Client: A tryptophan sits just ahead of the two active-site cysteines of bacterial thioredoxin, and our 71-residue minibinder is modelled against that surface.

The target sequence is: MTTRDLTAAQFNETIQSSDMVLVDYWASWCGPCRAFAPTFAESSEKHPDVVHAKVDTEAERELAAAAQIRSIPTIMAFKNGKLLFNQAGALPPAALESLVQQLKAYEVEAGEATTQNGRAQQA

The starting binder is: SKEKIKLFIKMYKQYLKYREQFIKDYKEHMREKKERGEIDDDDEYYDFYQPPDPKNYLLFLLKILIYLLNQ

Predicted starting complex, target first:
Amino acid sequence: MTTRDLTAAQFNETIQSSDMVLVDYWASWCGPCRAFAPTFAESSEKHPDVVHAKVDTEAERELAAAAQIRSIPTIMAFKNGKLLFNQAGALPPAALESLVQQLKAYEVEAGEATTQNGRAQQA
Amino acid sequence: SKEKIKLFIKMYKQYLKYREQFIKDYKEHMREKKERGEIDDDDEYYDFYQPPDPKNYLLFLLKILIYLLNQ
Repeated sequence: MTTRDLTAAQFNETIQSSDMVLVDYWASWCGPCRAFAPTFAESSEKHPDVVHAKVDTEAERELAAAAQIRSIPTIMAFKNGKLLFNQAGALPPAALESLVQQLKAYEVEAGEATTQNGRAQQA
Repeated sequence: SKEKIKLFIKMYKQYLKYREQFIKDYKEHMREKKERGEIDDDDEYYDFYQPPDPKNYLLFLLKILIYLLNQ
């Protein structure tokens, strides 16, 4: 198991100091979150070059609010400190693996300014 | 391909099942908080969490499948 539990105090440093980070926002009362946890853990073993972080939204309510979490589980993906992906709903294993592959292939500095604007307007 | 369509349908059905379970779990969680005195009856019972619309999740799954086909 190579997942990390993150607190609000650790969140920004972890995002900014790591090349690639996936964040699983969860809570213990959430059955789908518990059902997703093995998929996330398996991904962390397959991809040690990607930080797999977990945020307990009951323990870190201010962080979850600041991240505008309105549903759990929610998966966010960061590369070089930039948010590239935000999807509410548990991901099937194939979808999570696809996300990891897309994250590894993404070139952050080429065209990133345009992509960030589109990401912020995400409907 | 029939295999890819079946996988897609399976993933979408699983999402719908998880969406229903989430709604039930959240309602129970909020009921328990009320019983512990952590929220008041006079405050409207806010559904702060709202699971994503199934159509939006379907579009996400389609994007994933298109990416996988182009590999």

Consultant: That is the target's W29, which the binder's first helix surrounds. A binder loop follows the target around R70, and the second helix lies across the region from Q87 to Q102. All structures and binding outcomes here are computed predictions, with nothing measured in the lab.

Client: The first round changes the binder's D to L at position 25 and Q to N at position 50. D25, in the first helix, touches target W29 and hydrogen-bonds to the G31 backbone, while Q50, in the loop, pairs backbones with target R70. Does predicted affinity go up or down?

Consultant: Down, sharply, and no reliable pose emerges. Leucine cannot make aspartate's side-chain hydrogen bond, which may matter, but either mutation could be responsible.

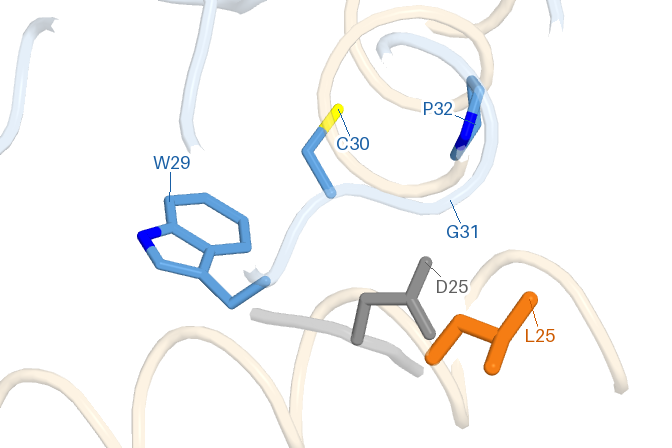
D to L at position 25, overlaid on the earlier pose near target W29 and G31, with the old side chain gray, the new orange and target residues blue. The close-ups each come from a single predicted structure, whose polar contacts are dashed; the discussion ignores those that don't recur across predictions.

Client: In the first helix, Y18 rests on target P32, A35 and A90, and H29 hydrogen-bonds to target W29 and E58. Would Y to E at position 18 with H to S at position 29 hurt binding?

Consultant: Yes, it's predicted to hurt badly, leaving the binder's placement uncertain. Serine is probably too short to replace histidine's contacts, though the glutamate may contribute too.

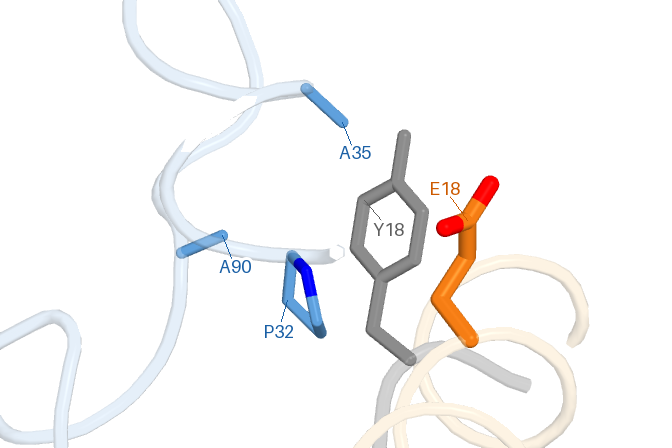
Y to E at position 18, overlaid on the earlier pose near target P32, A35 and A90.

Client: Take D to A at position 25 with F to V at position 60. D25 meets target W29 and G31, and F60, in the second helix, covers target Q87 and L91. Is this a downgrade?

Consultant: Yes, a large predicted downgrade, with no dependable pose. Shortening both side chains plausibly weakens the hold of both helices.

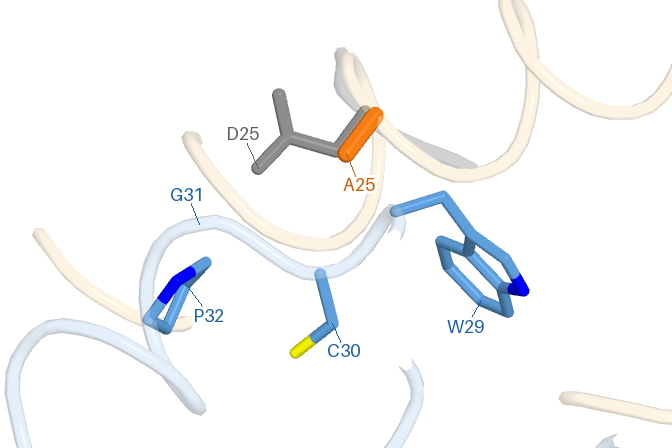
D to A at position 25, beside target W29, C30, G31 and P32.

Client: The loop's F48 leans on target R70. Is F to Y at position 48 better, worse or the same?

Consultant: About the same in the prediction, so the starting design stays. Y48 touches target I69 and R70 and hydrogen-bonds with both, but binder Y49 loses target I72, perhaps offsetting the gain.

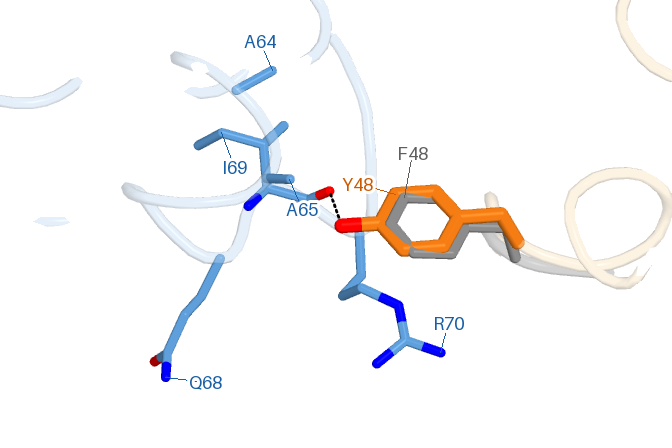
F to Y at position 48, beside target I69 and R70.

Client: Does Y to D at position 18, replacing the ring on target P32, A35 and A90, outperform the starting design?

Consultant: Yes, it's predicted to outperform it by far, and it becomes the best design so far. D18 touches only P32, but binder Y15 gains target G89, F22 gains target S71, and Q50 adds a hydrogen bond to target R70. Removing a bulky ring may let the binder settle more closely. Glutamate here fares very differently, but it is longer and comes with a second mutation.

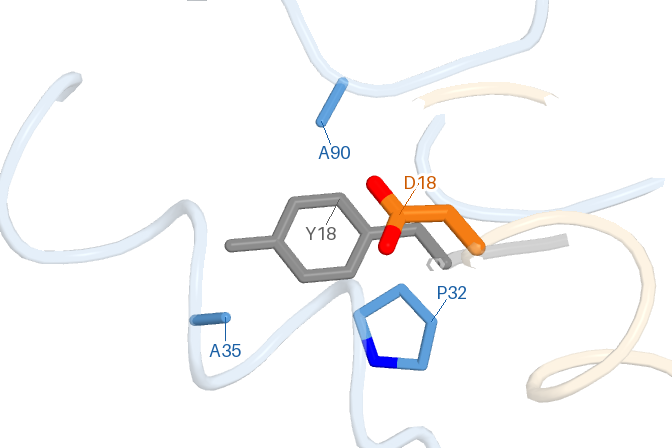
Y to D at position 18, beside target P32, A35 and A90.

Client: With D18 carried forward, rate D to W at position 25, where aspartate meets target W29 and the G31 backbone: helps, hurts or neutral?

Consultant: Hurts, severely by the prediction, and no trustworthy pose remains. Tryptophan probably crowds this spot while giving up the aspartate's hydrogen bond.

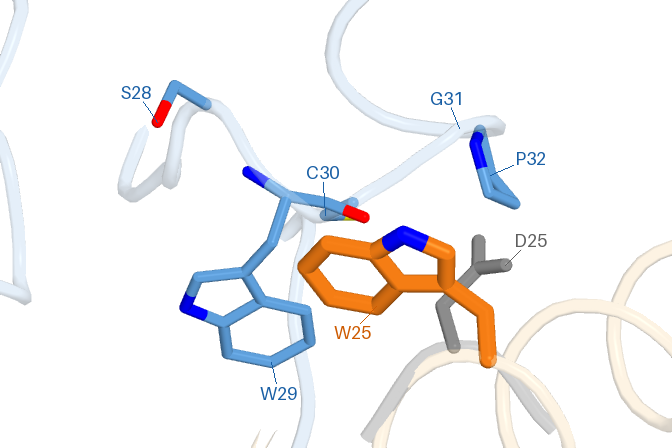
D to W at position 25, overlaid on the earlier pose near target S28 through P32.

Client: This round pairs H to F at position 29 with P to E at position 51. H29 bonds to target W29 and E58, while the loop's P51 only grazes target R70 and S71. Is affinity pushed up or down?

Consultant: Far down, as modelled. F29 touches both of histidine's partners without hydrogen bonds, and E51 makes no lasting contact. Binder Q50 and N56 also each lose a bond, to target R70 and Q87 respectively. Lost polarity or a loop loosened without proline could explain it.

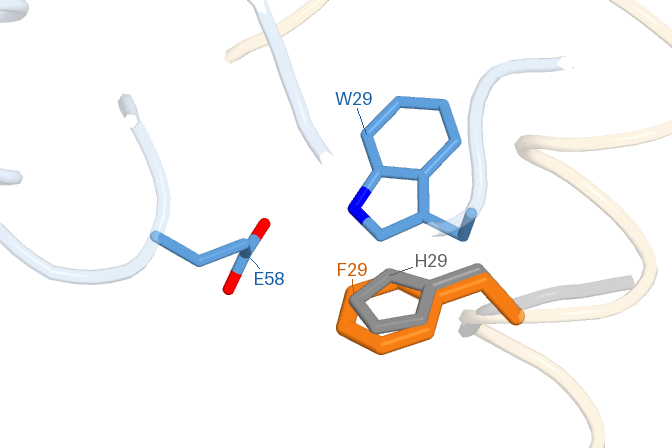
H to F at position 29, beside target W29 and E58.

Client: Would D to I at position 18 with P to H at position 51 hurt? D18 touches target P32, and P51 brushes target R70 and S71.

Consultant: Yes, it's expected to hurt greatly, with no convincing pose. Both rounds that replace P51 fare badly, hinting that it shapes the loop, but neither isolates it.

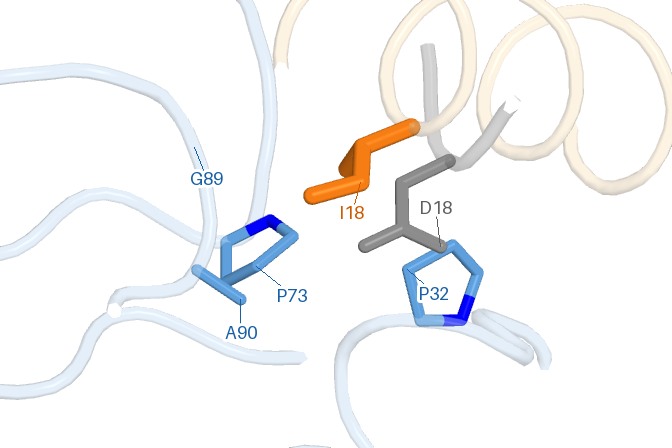
D to I at position 18, beside target P32, P73, G89 and A90.

Client: Y15, in the first helix, lies against target G89. Should Y to L at position 15 be considered a downgrade?

Consultant: No, the prediction is essentially a lateral move, and it isn't kept. L15 reaches target G89 and P92, while binder Y57 loses its G89 contact and its bond to the target's A90 backbone. These shifts may cancel.

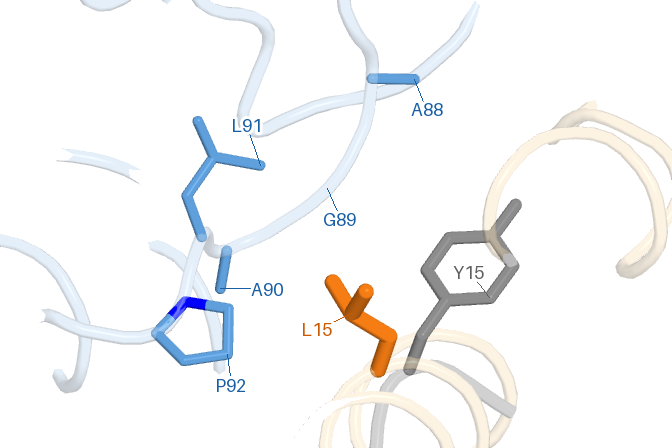
Y to L at position 15, beside target G89, A90 and P92.

Client: In the loop, Y49 touches target W29 and I69 through I72 and hydrogen-bonds to T57, while P52 rests on target A88. Is Y to F at position 49 with P to I at position 52 better, worse or the same?

Consultant: Much worse in the prediction, and the pose shifts. F49 keeps only target R70, I52 skims target Q87 and A88, and binder Y46 moves onto target W29 and R70. Binder Q50 loses both bonds to R70. Removing the hydroxyl, the proline or both may rearrange the loop.

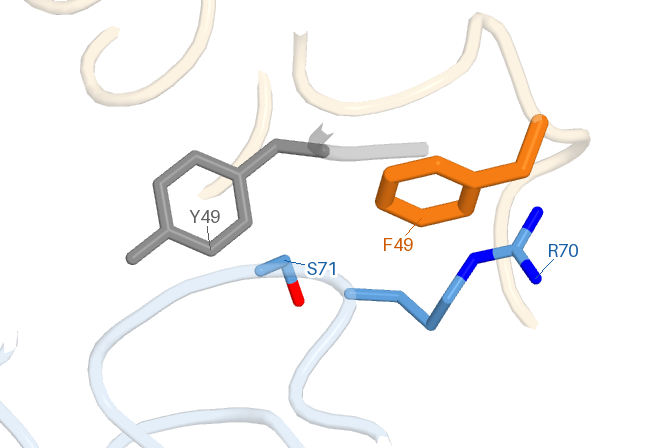
Y to F at position 49, with the old binder overlaid on the new pose near target R70 and S71.

Client: F22, in the first helix, nestles against target W29, S71 and I72. Does F to H at position 22 outperform the best design so far?

Consultant: No, it's predicted to underperform. H22 keeps those neighbours and adds a hydrogen bond to the I72 backbone, while binder Y49 loses target I69. This largely greasy patch seems to prefer a nonpolar ring to an extra bond.

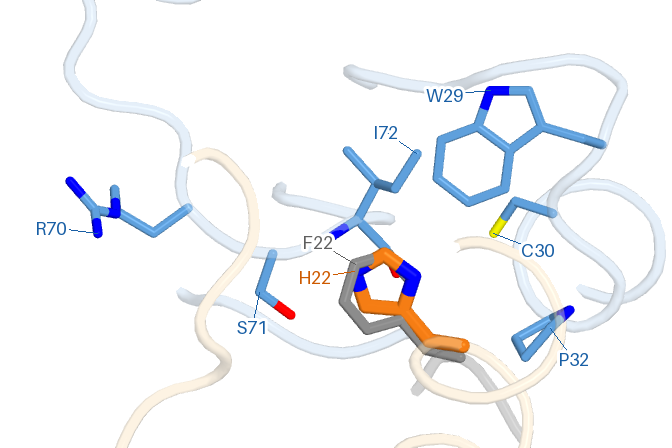
F to H at position 22, beside target W29, S71 and I72.

Client: Rate Y to A at position 49 with N to S at position 56. Y49 spans target W29, T57 and I69 through I72, and N56, in the second helix, bonds to target Q87.

Consultant: Neutral, as computed, so neither is kept. A49 has no stable contact, S56 hardly reaches Q87, and binder Q50 loses its bonds to target R70. However, binder F48 moves onto target W29 and I72, apparently standing in for the missing ring.

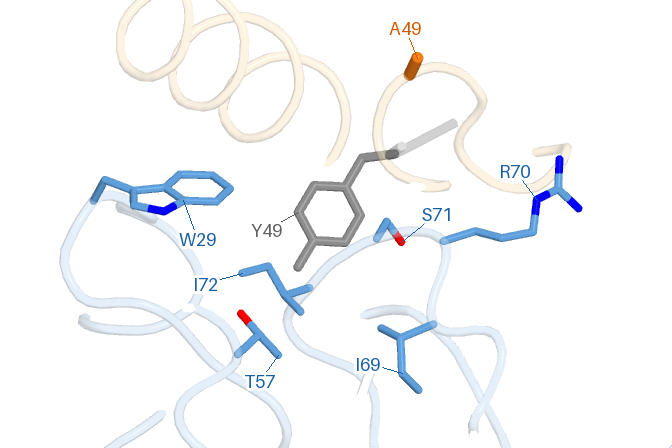
Y to A at position 49, beside target W29, T57 and I69 through I72.

Client: What about Y to V at position 49, replacing that same ring beside target W29, with Y to S at position 67? Y67, in the second helix, touches target Q102. Up or down?

Consultant: Down, in predicted affinity. Neither new residue holds a contact, and binder Q50 and N56 lose their bonds, though F48 again fills in. Since the alanine variant tolerates losing Y49, suspicion falls on position 67, without clearing valine.

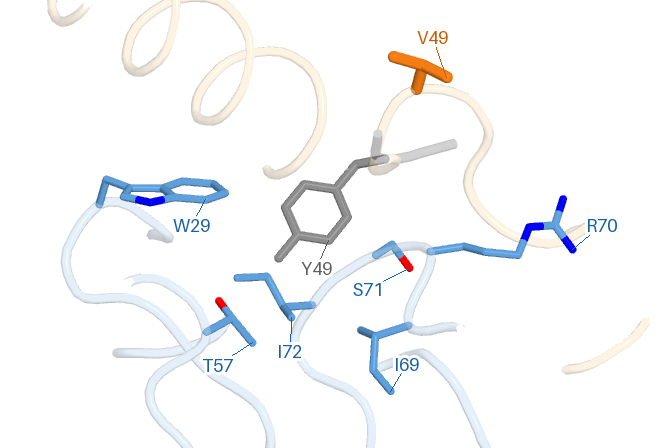
Y to V at position 49, beside target W29, T57 and I69 through I72.

Client: Would F to Y at position 22 with D to L at position 25 hurt? F22 touches target W29, S71 and I72, and D25 meets target W29 and G31.

Consultant: Yes, it's predicted to hurt. Y22 keeps the same partners, and L25 touches target W29 and C30 but lacks the G31 bond. Binder Y49 loses target W29, T57 and I69. The added hydroxyl or the missing aspartate could be unsettling this cluster.

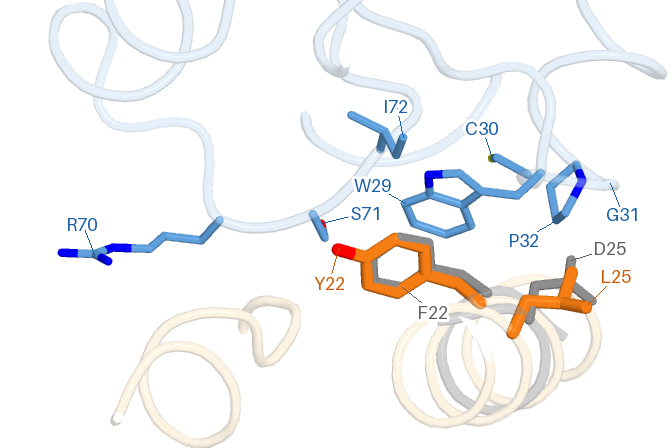
F to Y at position 22 and D to L at position 25, beside target W29, G31 and I72.

Client: H29 bonds to target W29 and E58, and Q50 to target R70. Is H to Y at position 29 with Q to K at position 50 a downgrade?

Consultant: No, it's modelled as a sideways step and isn't carried forward. Y29 touches both of histidine's partners and still bonds to E58. K50 keeps only the backbone pairing with R70, while binder D47 gains a backbone bond to it. A ring that can hydrogen-bond seems to suit position 29.

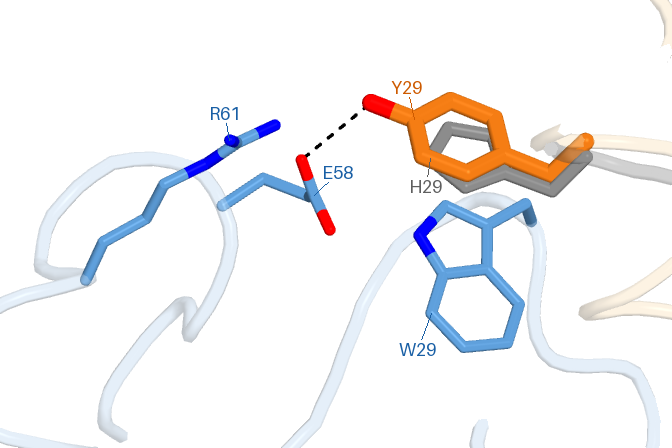
H to Y at position 29, beside target W29, E58 and R61.

Client: Is Y to L at position 67 alone, replacing the ring on target Q102, better, worse or the same?

Consultant: Worse, according to the prediction. L67 scarcely reaches Q102. Together with the serine variant, this suggests that tyrosine's reach matters here.

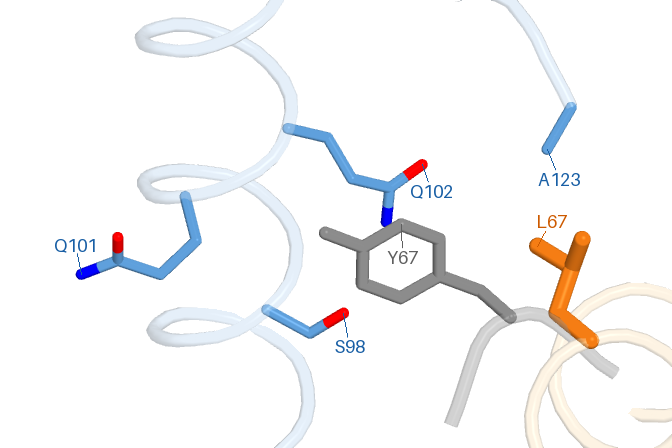
Y to L at position 67, beside target S98, Q101 and Q102.

Client: F22 sits on target W29, S71 and I72, and H29 bonds to target W29 and E58. Does F to I at position 22 with H to F at position 29 outperform the best design so far?

Consultant: No, it's expected to underperform heavily, and it has no reliable pose. Losing a flat ring and a hydrogen-bonding partner together probably disrupts the fit around the tryptophan, though their shares are unknown.

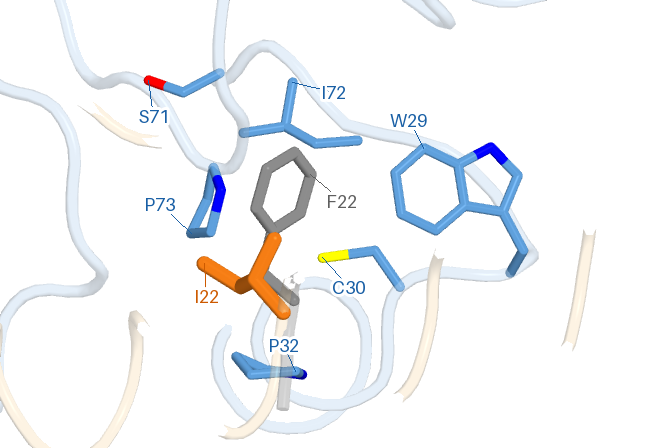
F to I at position 22, beside target W29, S71 and I72.

Client: Y15 touches target G89, and F48 touches target R70. Rate Y to F at position 15 with F to Y at position 48: helps, hurts or neutral?

Consultant: Helps, in the prediction, and both are kept. F15 has no persistent contact, while Y48 touches target I69 and R70 and bonds to the I69 backbone. Binder Y45 gains a bond to target E58, and Q50 a backbone bond to target S71. In exchange, H29 loses its bond to E58, Q50 one bond to R70, and F22 its contact with S71. Y48 alone is neutral in the starting design, so the benefit may depend on F15 or D18.

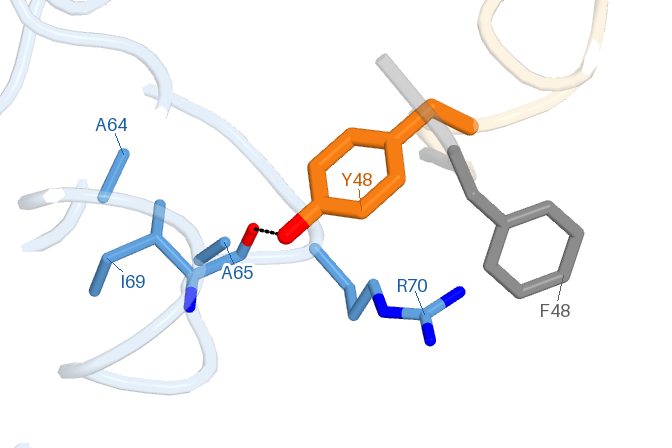
F to Y at position 48, beside target A64, A65, I69 and R70.

Client: Which design ranks best overall?

Consultant: The one combining Y to F at position 15, Y to D at position 18 and F to Y at position 48, which is predicted to bind far better than the start.

Its sequence is: SKEKIKLFIKMYKQFLKDREQFIKDYKEHMREKKERGEIDDDDEYYDYYQPPDPKNYLLFLLKILIYLLNQ

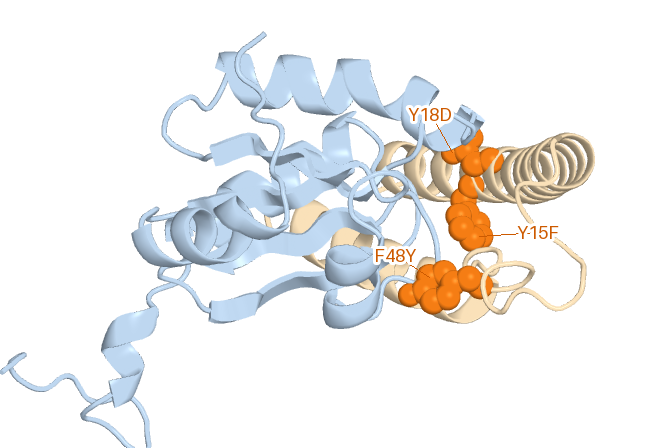
The whole final complex, with the target pale blue, the binder pale orange and side chains that differ from the start as orange spheres.

Client: So what does this target want from a binder?

Consultant: Around target W29, the predictions favor a nonpolar aromatic ring at binder position 22, aspartate at 25 to reach the target's G31 backbone, and a hydrogen-bonding ring, histidine or tyrosine, at 29. At position 18, beside target P32, they strongly favor a small aspartate over tyrosine.

In the binder's loop, they favor an aromatic ring from 48 or 49 against target W29. The best design has tyrosine at both, alongside F15, and pairs the backbone of position 50 with target R70. In the second helix, they favor Y67 against target Q102 and, less certainly, F60 against target L91.

They argue against tryptophan at 25, histidine at 22 and shorter side chains at 67. From paired mutations only, they also caution against alanine or leucine at 25, phenylalanine or serine at 29, and replacing the prolines at 51 and 52.